A nanobody against a cucurbit RING-type E3 ubiquitin transferase

The target is a RING-type E3 ubiquitin transferase from the Cucurbitaceae, possibly just one domain of it: MADSRASDGERGKRSPVSGRGKTEAMNVIFSDPQLLDCYICCEPLSAPVFQCENGHIACSSCCTKVQNKCPSCSLSIGYIRCRAIEKVLESIKIPCHNSIYGCKMTMTLNERNDHGSLCTYEPCSCPVSDCLFVGSSEKLCSHFSKKHKNSAKSFSYNSRFTLCLNSGDSYRILQAEKDGALFFLSFTFEIFGNAVTVSRIGPSSSEKKFCYEIKAKTQGSILCLQSIAKEIQGRVEVPPSNRSLLIPNEFFGSSAQTILEFRIWPSY

The starting nanobody, numbered sequentially rather than by an antibody scheme, is: QVQLVESGGGLVQAGGSLRLSCAASGSLSNVERVGWYRQAPGKQRELVAAIRRRGKIFYADSVKGRFTLSRDNAKNTVYLQMNSLKPEDTAVYYCNVLKDDFYWGQGTQVTVSS

Predicted structure:
């Protein structure tokens, strides 16, 4: 054991040295979420921050807009800078908006808006009718496998599979066996046929892209579409028309059915 | 310039309701913030409720659950529905708009009697 010079009631206290030191940040809770907002425009503050003698705080542009008169007390505002609040703003990190879905990122108030549209924990809704589940893509895949396993056609990437579609169908749910990724097959009635599109259910910022191919055959004719699955965050009612295969009514025959061949694969 | 005209103030018994209206001379679709302040006798003016550009609504703690702010962009009008009124709500109510400048109405008196 180290040095007998230290007493049992007090360990030698060493300041952390630079490098892989521990962070001693303090966690705080703001009971008033508007505490750090401009009093005039109600938007989050950023430096420079100004105050009146009664402590109402505002951003520079709003001070100009009120002609340097506080809206509440009519005292001057825009001349006394509130450096203490500015220092607080510089040191506060807050969780991502999607922290309840698993995002561990913390950031300044200004960075939070920029992160929101890029977050890989963007919530996704379960595509099954009447299901209210919302969560990250990973949690959605787990939910679906537990609660809705029989509601999807399982498939393997890069292997062809077929579906028999009725002319009145509106959608199918597909699930990859390898990673549980969910795909949404949209089936939309058009005047001259039915439009078919494949979408992947996942965050908008996903780096992993998926290609797909749809083939429809009838006597002597083949229709084929190869495209990239668009990312969607849940069930859609109106699919994008510029990424669809239009299957003419003749392909459904007297039975009002057609067989489509699919292939889905990751694109790097 | 934006001109603001308030209406709908008056005398009402405690527990009653009033609906204030604020008609704007210009479009409200591009404003940074629109809302209501009030000033009771002998007190400072206070922010009561406001709608921000993206539609999020602020309410002062003293009016939460009782007042509802809304707007009709087609009519360039902002409404403050005031329910369950208390004598403490007695004040002159001022419509305001933050756009290229900070604009005020002339105010409308609300008096709540017990």
């Amino acid at each position: 054991m180290a040095d007998s010079r230290a007493s049992d009631g007090e360990r030698g206290k060493r300041s952390p040295v630079s490098g892989r030191g521990k962070t001693e940040a303090m966690n705080v809770i703001f009971s008033d979420p508007q505490l750090l907002d401009c009093y005039i425009c109600c938007e989050p503050l950023s430096a420079p921050v100004f105050q009146c003698e009664n402590g109402h705080i505002a951003c520079s542009s709003c001070c100009t807009k009120v002609q340097n008169k506080c809206p509440s007390c009519s005292l001057s505002i825009g001349y006394i800078r509130c450096r203490a609040i500015e220092k607080v703003l510089e040191s506060i990190k807050i969780p991502c908006h999607n922290s309840i879905y698993g995002c561990k990122m913390t950031m300044t108030l200004n960075e939070r808006n920029d992160h929101g549209s890029l977050c890989t924990y963007e919530p996704c809704s379960c595509p099954v009718s009447d299901c209210l589940f919302v969560g990250s893509s990973e949690k959605l895949c787990s939910h679906f496998s537990k609660k809705h396993k029989n509601s999807a056609k399982s498939f393997s990437y890069n292997s062809r599979f077929t579906l028999c579609l009725n002319s009145g169908d509106s959608y199918r749910i597909l699930q990859a066996e390898k990673d549980g990724a969910l795909f949404f097959l949209s089936f939309t009635f058009e005047i001259f046929g039915n439009a078919v599109t494949v979408s992947r259910i996942g965050p908008s910022s996903s780096e992993k892209k998926f290609c797909y191919e749809i083939k429809a055959k009838t006597q002597g004719s083949i229709l084929c579409l190869q495209s990239i699955a668009k990312e969607i965050q849940g069930r859609v009612e109106v699919p994008p028309s510029n990424r669809s295969l239009l299957i003419p009514n003749e392909f459904f025959g007297s039975s009002a059915q057609t067989i489509l061949e699919f292939r889905i694969w990751p694109s790097y | 310039q934006v001109q603001l005209v308030e209406s709908g103030g008056g005398l009402v018994q405690a527990g009653g309701s009033l609906r204030l209206s604020c008609a704007a001379s210009g479009s409200l679709s591009n404003v940074e913030r629109v809302g209501w302040y009030r000033q009771a006798p002998g007190k400072q003016r206070e922010l009561v409720a406001a709608i921000r550009r993206r539609g999020k609504i602020f309410y002062a703690d003293s009016v939460k659950g009782r007042f509802t702010l809304s707007r009709d962009n087609a009519k360039n009008t902002v409404y403050l529905q005031m329910n369950s009124l208390k004598p403490e709500d007695t004040a002159v109510y001022y419509c305001n708009v933050l756009k290229d400048d900070f604009y005020w109405g002339q105010g409308t008196q609300v008096t709540v009697s017990s």

All the structures and effects on binding here are computed rather than measured, and they may be mistaken.

We begin with R52W, in the binder's CDR2, and the calculation disfavors it. A long, positive side chain gives way to a bulky aromatic one. Neither version settles into a reliable position on the target, so we have no contacts to explain the difference. The starting design remains our incumbent, the best design so far.

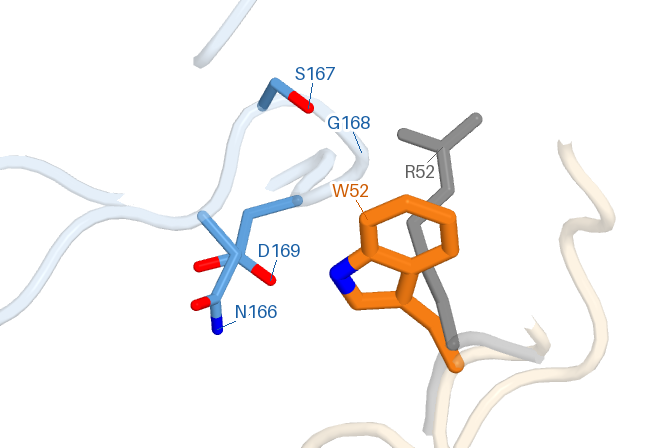
R52W near target N166, S167, G168 and D169, with the old binder laid onto the new pose; in the close-ups, old side chains are gray, new ones orange and target residues blue. Throughout, dashed lines are the polar contacts of just the one model drawn; the description keeps to bonds found in a majority of the models.

Now take R52D+L98V, which also scores below the incumbent. It reverses the charge at 52 and shortens a hydrophobic side chain in CDR3. The placement is still uncertain, and we cannot tell which replacement is responsible.

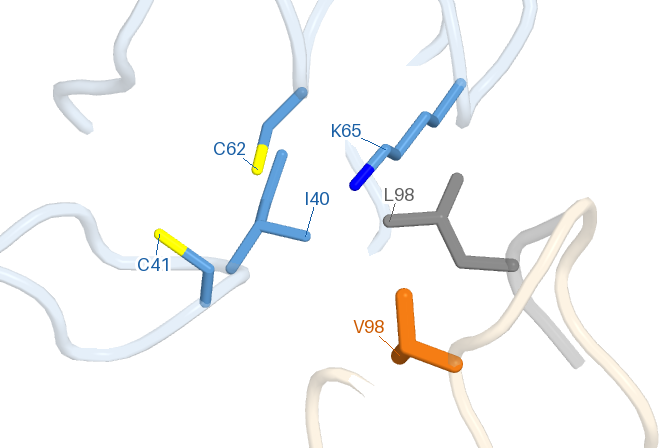
L98V with target I40, C41, C62 and K65.

With F58Y+F102I, predicted affinity rises, and we have a credible pose to look at. In CDR2, the binder's Y58 rests against target Q34 and C42. In CDR3, I102 lies against target V66 and P71, while its backbone hydrogen-bonds to the backbone of target K65. Valine and proline are natural partners for an aliphatic side chain, which may be part of the gain, but the replacements arrive together and we have no dependable earlier pose for comparison. This mutant becomes the incumbent.

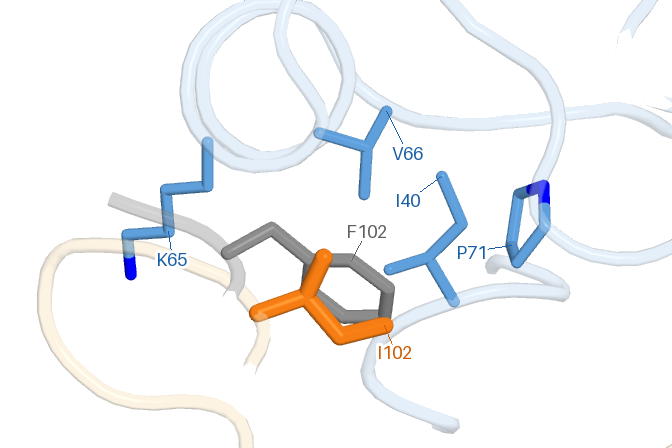
F102I with target I40, K65, V66 and P71.

D101T+I102M, both in CDR3, is expected to be a stronger binder. The binder's D101 makes a hydrogen bond to target Q67, whereas T101 makes one to the backbone of target K65. M102 keeps the contact with V66 and P71 but lacks the backbone bond that I102 has. So the loop's link to the K65 backbone moves over by one residue. Perhaps a small neutral side chain and a flexible hydrophobic one fit this patch more comfortably, though we cannot divide the credit. We carry both forward.

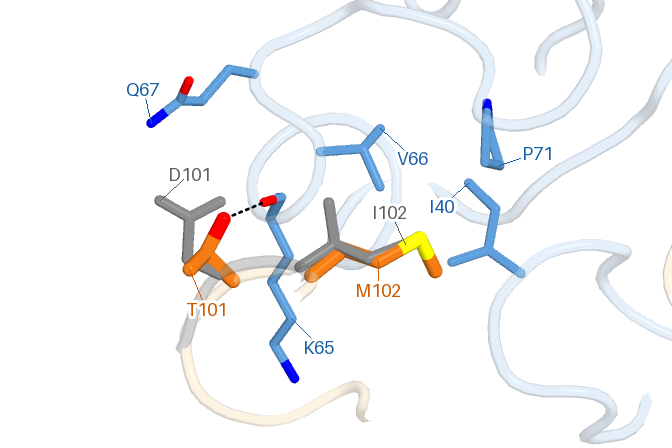
D101T+I102M with target I40, K65, V66, Q67 and P71.

For R33W+R52H, predicted affinity is far lower. Look at what the incumbent's arginines are doing. R33, in CDR1, hydrogen-bonds to the backbone of target I40 and lies along I40, C41 and C42. R52 hydrogen-bonds to the C42 backbone, touches C42 and E43, and forms a salt bridge with E43. With rings in both places, the model can no longer position the binder with confidence. Stiff rings may be unable to follow this target loop as the arginines do, but either replacement could account for the loss. We keep neither.

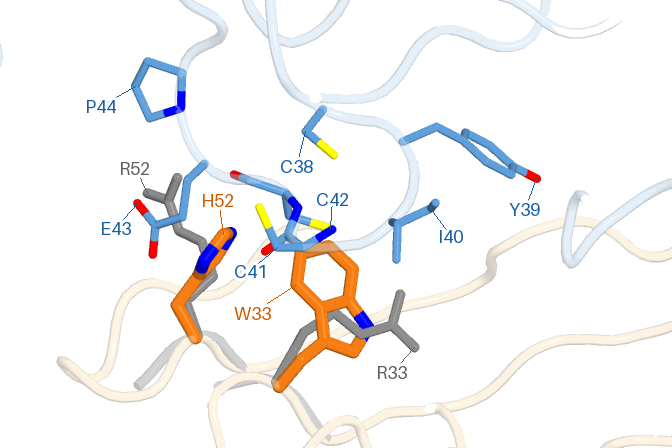
R33W+R52H laid onto the earlier design's pose, with target C38, Y39, I40, C41, C42, E43 and P44.

Next comes R52S by itself, and the calculation favors it. The salt bridge to target E43 goes, as does the bond to the C42 backbone. Yet serine still touches both residues and makes a hydrogen bond to E43. Meanwhile the binder's R54 gains a backbone hydrogen bond to E43 and comes into contact with E43 and target H97. My inference is that a small hydroxyl side chain lets CDR2 settle against the target while still giving the glutamate a partner. Notice that giving up a salt bridge can be a good trade. S52 joins the incumbent.

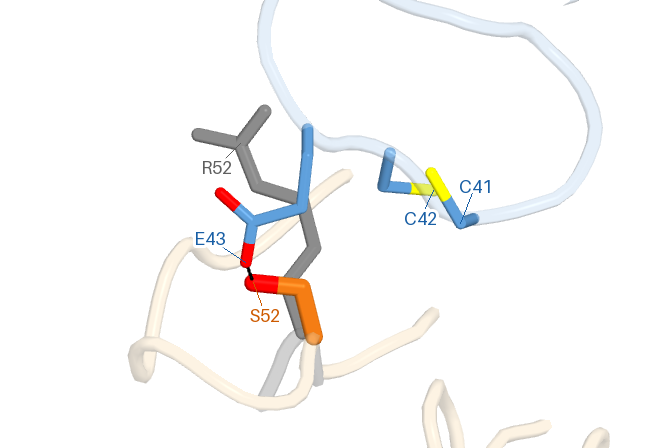
R52S with target C41, C42 and E43, the old binder laid onto the new pose.

S29G, in CDR1, leaves predicted affinity about where it is. The serine only grazes target L132, and glycine has no consistent contact, so there seems little here to lose. We keep the serine.

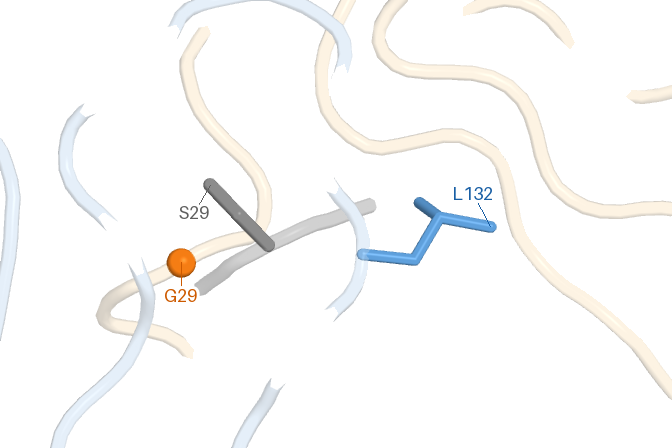
S29G with target L132.

L98D is expected to be a much weaker binder. The incumbent's leucine nestles against target I40, C41 and K65, and with aspartate the pose becomes unreliable. You might hope for a salt bridge to that lysine, but much of a lysine side chain is hydrocarbon, and I40 and C41 are largely nonpolar. Aspartate probably gives up that packing and puts a charge where it is costly to strip away water. Because this is a single replacement, we can assign the effect to position 98. Leucine stays.

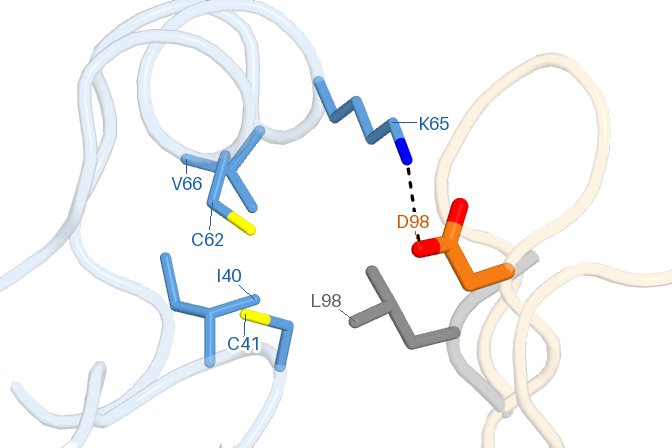
L98D with target I40, C41, C62, K65 and V66.

E32D+G55E scores about level with the incumbent. In CDR1, the shorter D32 preserves the salt bridge that E32 makes with target K65. In CDR2, G55 just brushes target I100 and Y101, and E55 finds no lasting partner. Nearby, the binder's R53 gains a backbone hydrogen bond to target E43, while R54 loses its own to target Y101. It looks like an even exchange, and the incumbent stands.

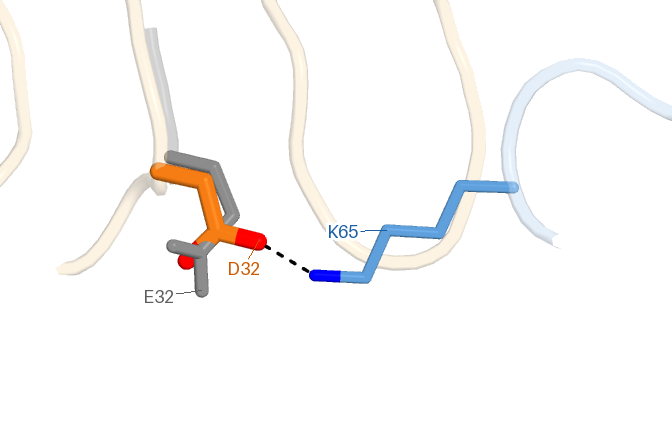
E32D with target K65.

Predicted affinity falls with A50S+Y58A, both in CDR2. Position 50 makes only glancing contact with target C42, whether alanine or serine. At 58, though, the ring that covers target Q34 and C42 shrinks to a methyl group that hardly reaches Q34. The binder's K56 also stops packing against target D37. The missing ring is the likelier cause, although this pair cannot prove it. We discard both replacements.

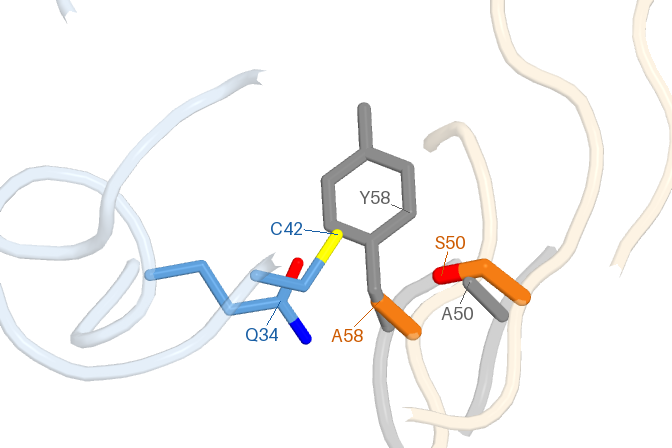
A50S+Y58A with target Q34 and C42.

The calculation is essentially indifferent to R53K, which keeps a positive charge in CDR2. Arginine sits at the fringe of target E43 and Y101. The lysine version hydrogen-bonds to E43 through its backbone, but the binder's R54 loses its contact with target H97 and its backbone bond to Y101. These shifts may simply cancel, and we stay with arginine.

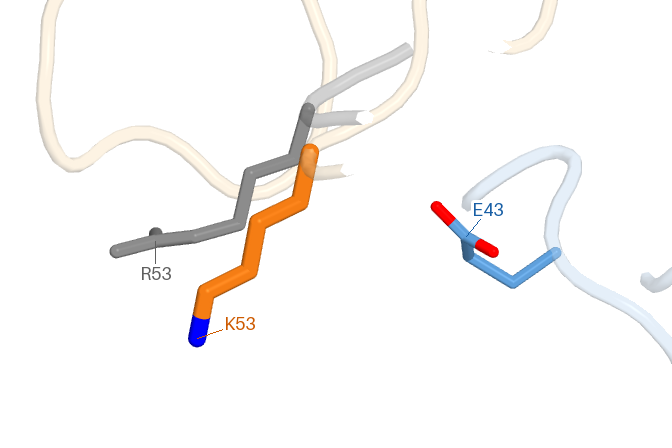
R53K with target E43.

R33K+I57L scores above the incumbent. Like the arginine, K33 hydrogen-bonds to the backbone of target I40, but its packing shifts from C41 and C42 to I40 and C41. Lysine still offers a flexible stalk with a hydrogen-bond donor at the tip, and its slimmer end may fit this loop better. In CDR2, position 57 only skims target Q34 either way. These small changes do not clearly explain the gain or say which replacement earns it. Both go into the new incumbent.

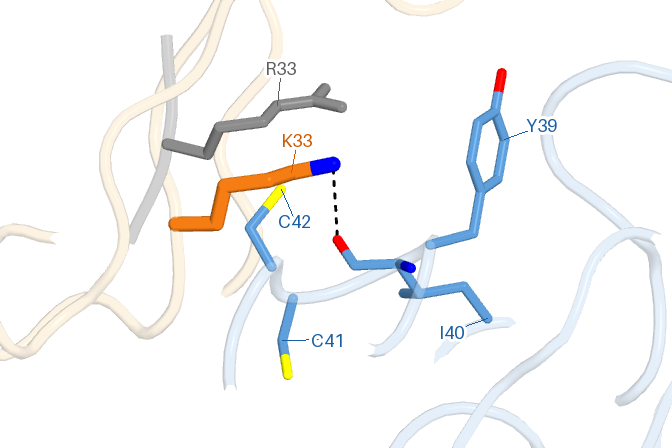
R33K with target Y39, I40, C41 and C42.

S52G+L98R is strongly disfavored by the calculation, and the pose is no longer trustworthy. Glycine removes the hydroxyl that bonds to target E43. Arginine brings a long, charged side chain into the leucine's place against I40, C41 and K65, where it could also repel the lysine. Trouble at 98 would fit what we see with aspartate, but the lost serine may matter too. The incumbent is unchanged.

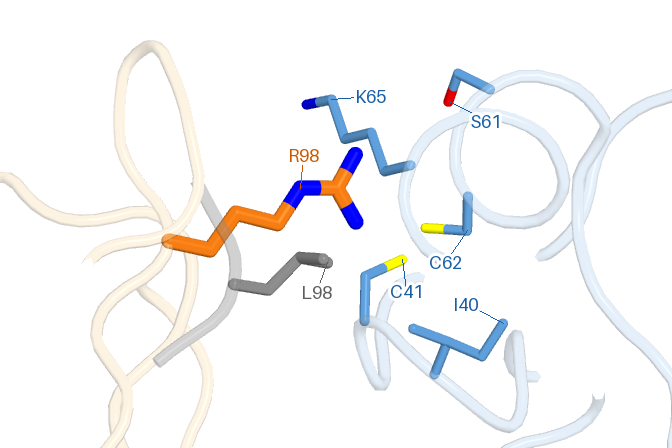
L98R with target I40, C41, S61, C62 and K65.

With Y58F+D100N, predicted affinity hardly moves. Phenylalanine lies against target Q34 and C42 just as tyrosine does, which suggests that the ring matters more than its hydroxyl. In CDR3, position 100 remains at the edge of target K65, with or without its charge. The binder's R54 picks up a salt bridge to target E43, with no evident net benefit. We retain Y58 and D100.

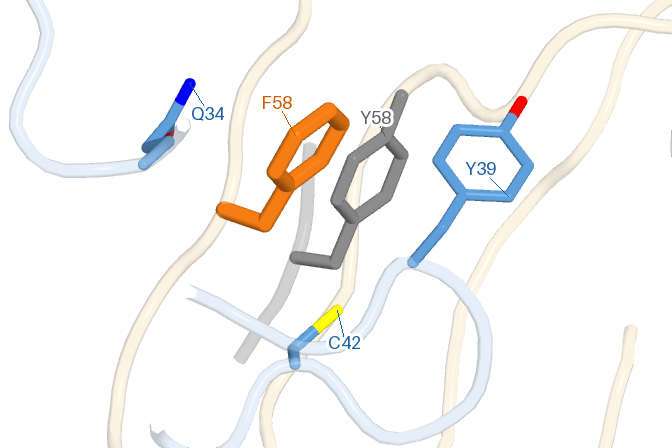
Y58F with target Q34, Y39 and C42.

A50F+T101R gives a much lower predicted affinity. F50 does make fuller contact with target C42 than alanine. But R101 loses threonine's hydrogen bond to the K65 backbone and scarcely touches that residue, although the binder's M102 regains a backbone bond there. Elsewhere, the binder's K33 stops packing on target I40 and C41, and framework L47 loses its backbone hydrogen bond to target Y39. The new ring may wedge the binder away from this loop, and arginine may be unwelcome near a lysine. We cannot separate those effects, and we keep neither replacement.

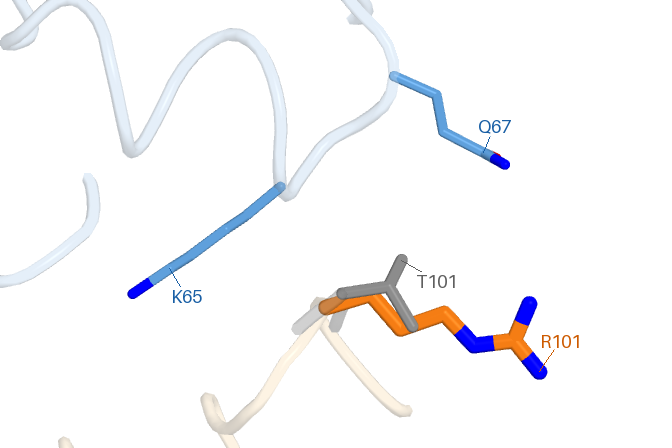
T101R with target K65 and Q67.

That leaves R33K+R52S+I57L+F58Y+D101T+F102M, written relative to the start, as the best design overall. Its predicted affinity is far higher than the starting design's, and its modelled interface is moderately confident.

Its sequence is: QVQLVESGGGLVQAGGSLRLSCAASGSLSNVEKVGWYRQAPGKQRELVAAISRRGKLYYADSVKGRFTLSRDNAKNTVYLQMNSLKPEDTAVYYCNVLKDTMYWGQGTQVTVSS

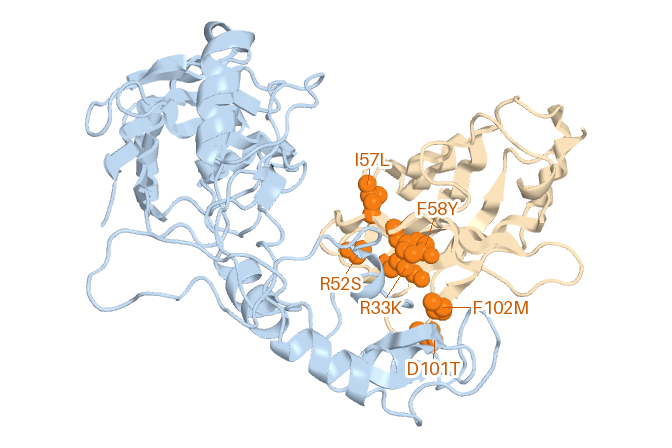
The whole final complex, with the target in pale blue, the binder in pale orange and the side chains that differ from the start as orange spheres.

So what does this target want? The predictions favor a binder that holds both the loop from Y39 to E43 and the patch around K65, V66 and P71. Binder position 98 spans the two and has the clearest case for a hydrophobic side chain, leucine. Along the loop, the favored design has a flexible donor, lysine, at 33 and a small hydroxyl, serine, at 52, with R54 helping at target E43. An aromatic ring at 58, tyrosine or phenylalanine, covers target Q34 and C42. On the other patch, the calculation favors threonine at 101 together with methionine at 102, and either acid at 32 pairs with target K65.

The model also relies on binder positions that these mutants never vary. Y37 and W104 rest on target P71, Q44 on C73, R45 on S72 and L47 on Y39. K56 and K64 form salt bridges with target D37 and D32, respectively, although the binder's D61 puts a like charge near that same D32.

The predictions argue against charge at 98 and tryptophan at 52. More tentatively, since these come from paired replacements, they argue against removing the ring at 58, adding rings at 33 or 50, and placing arginine at 101. The peripheral positions 29, 53, 55 and 100 appear to tolerate the replacements tried, with little predicted gain.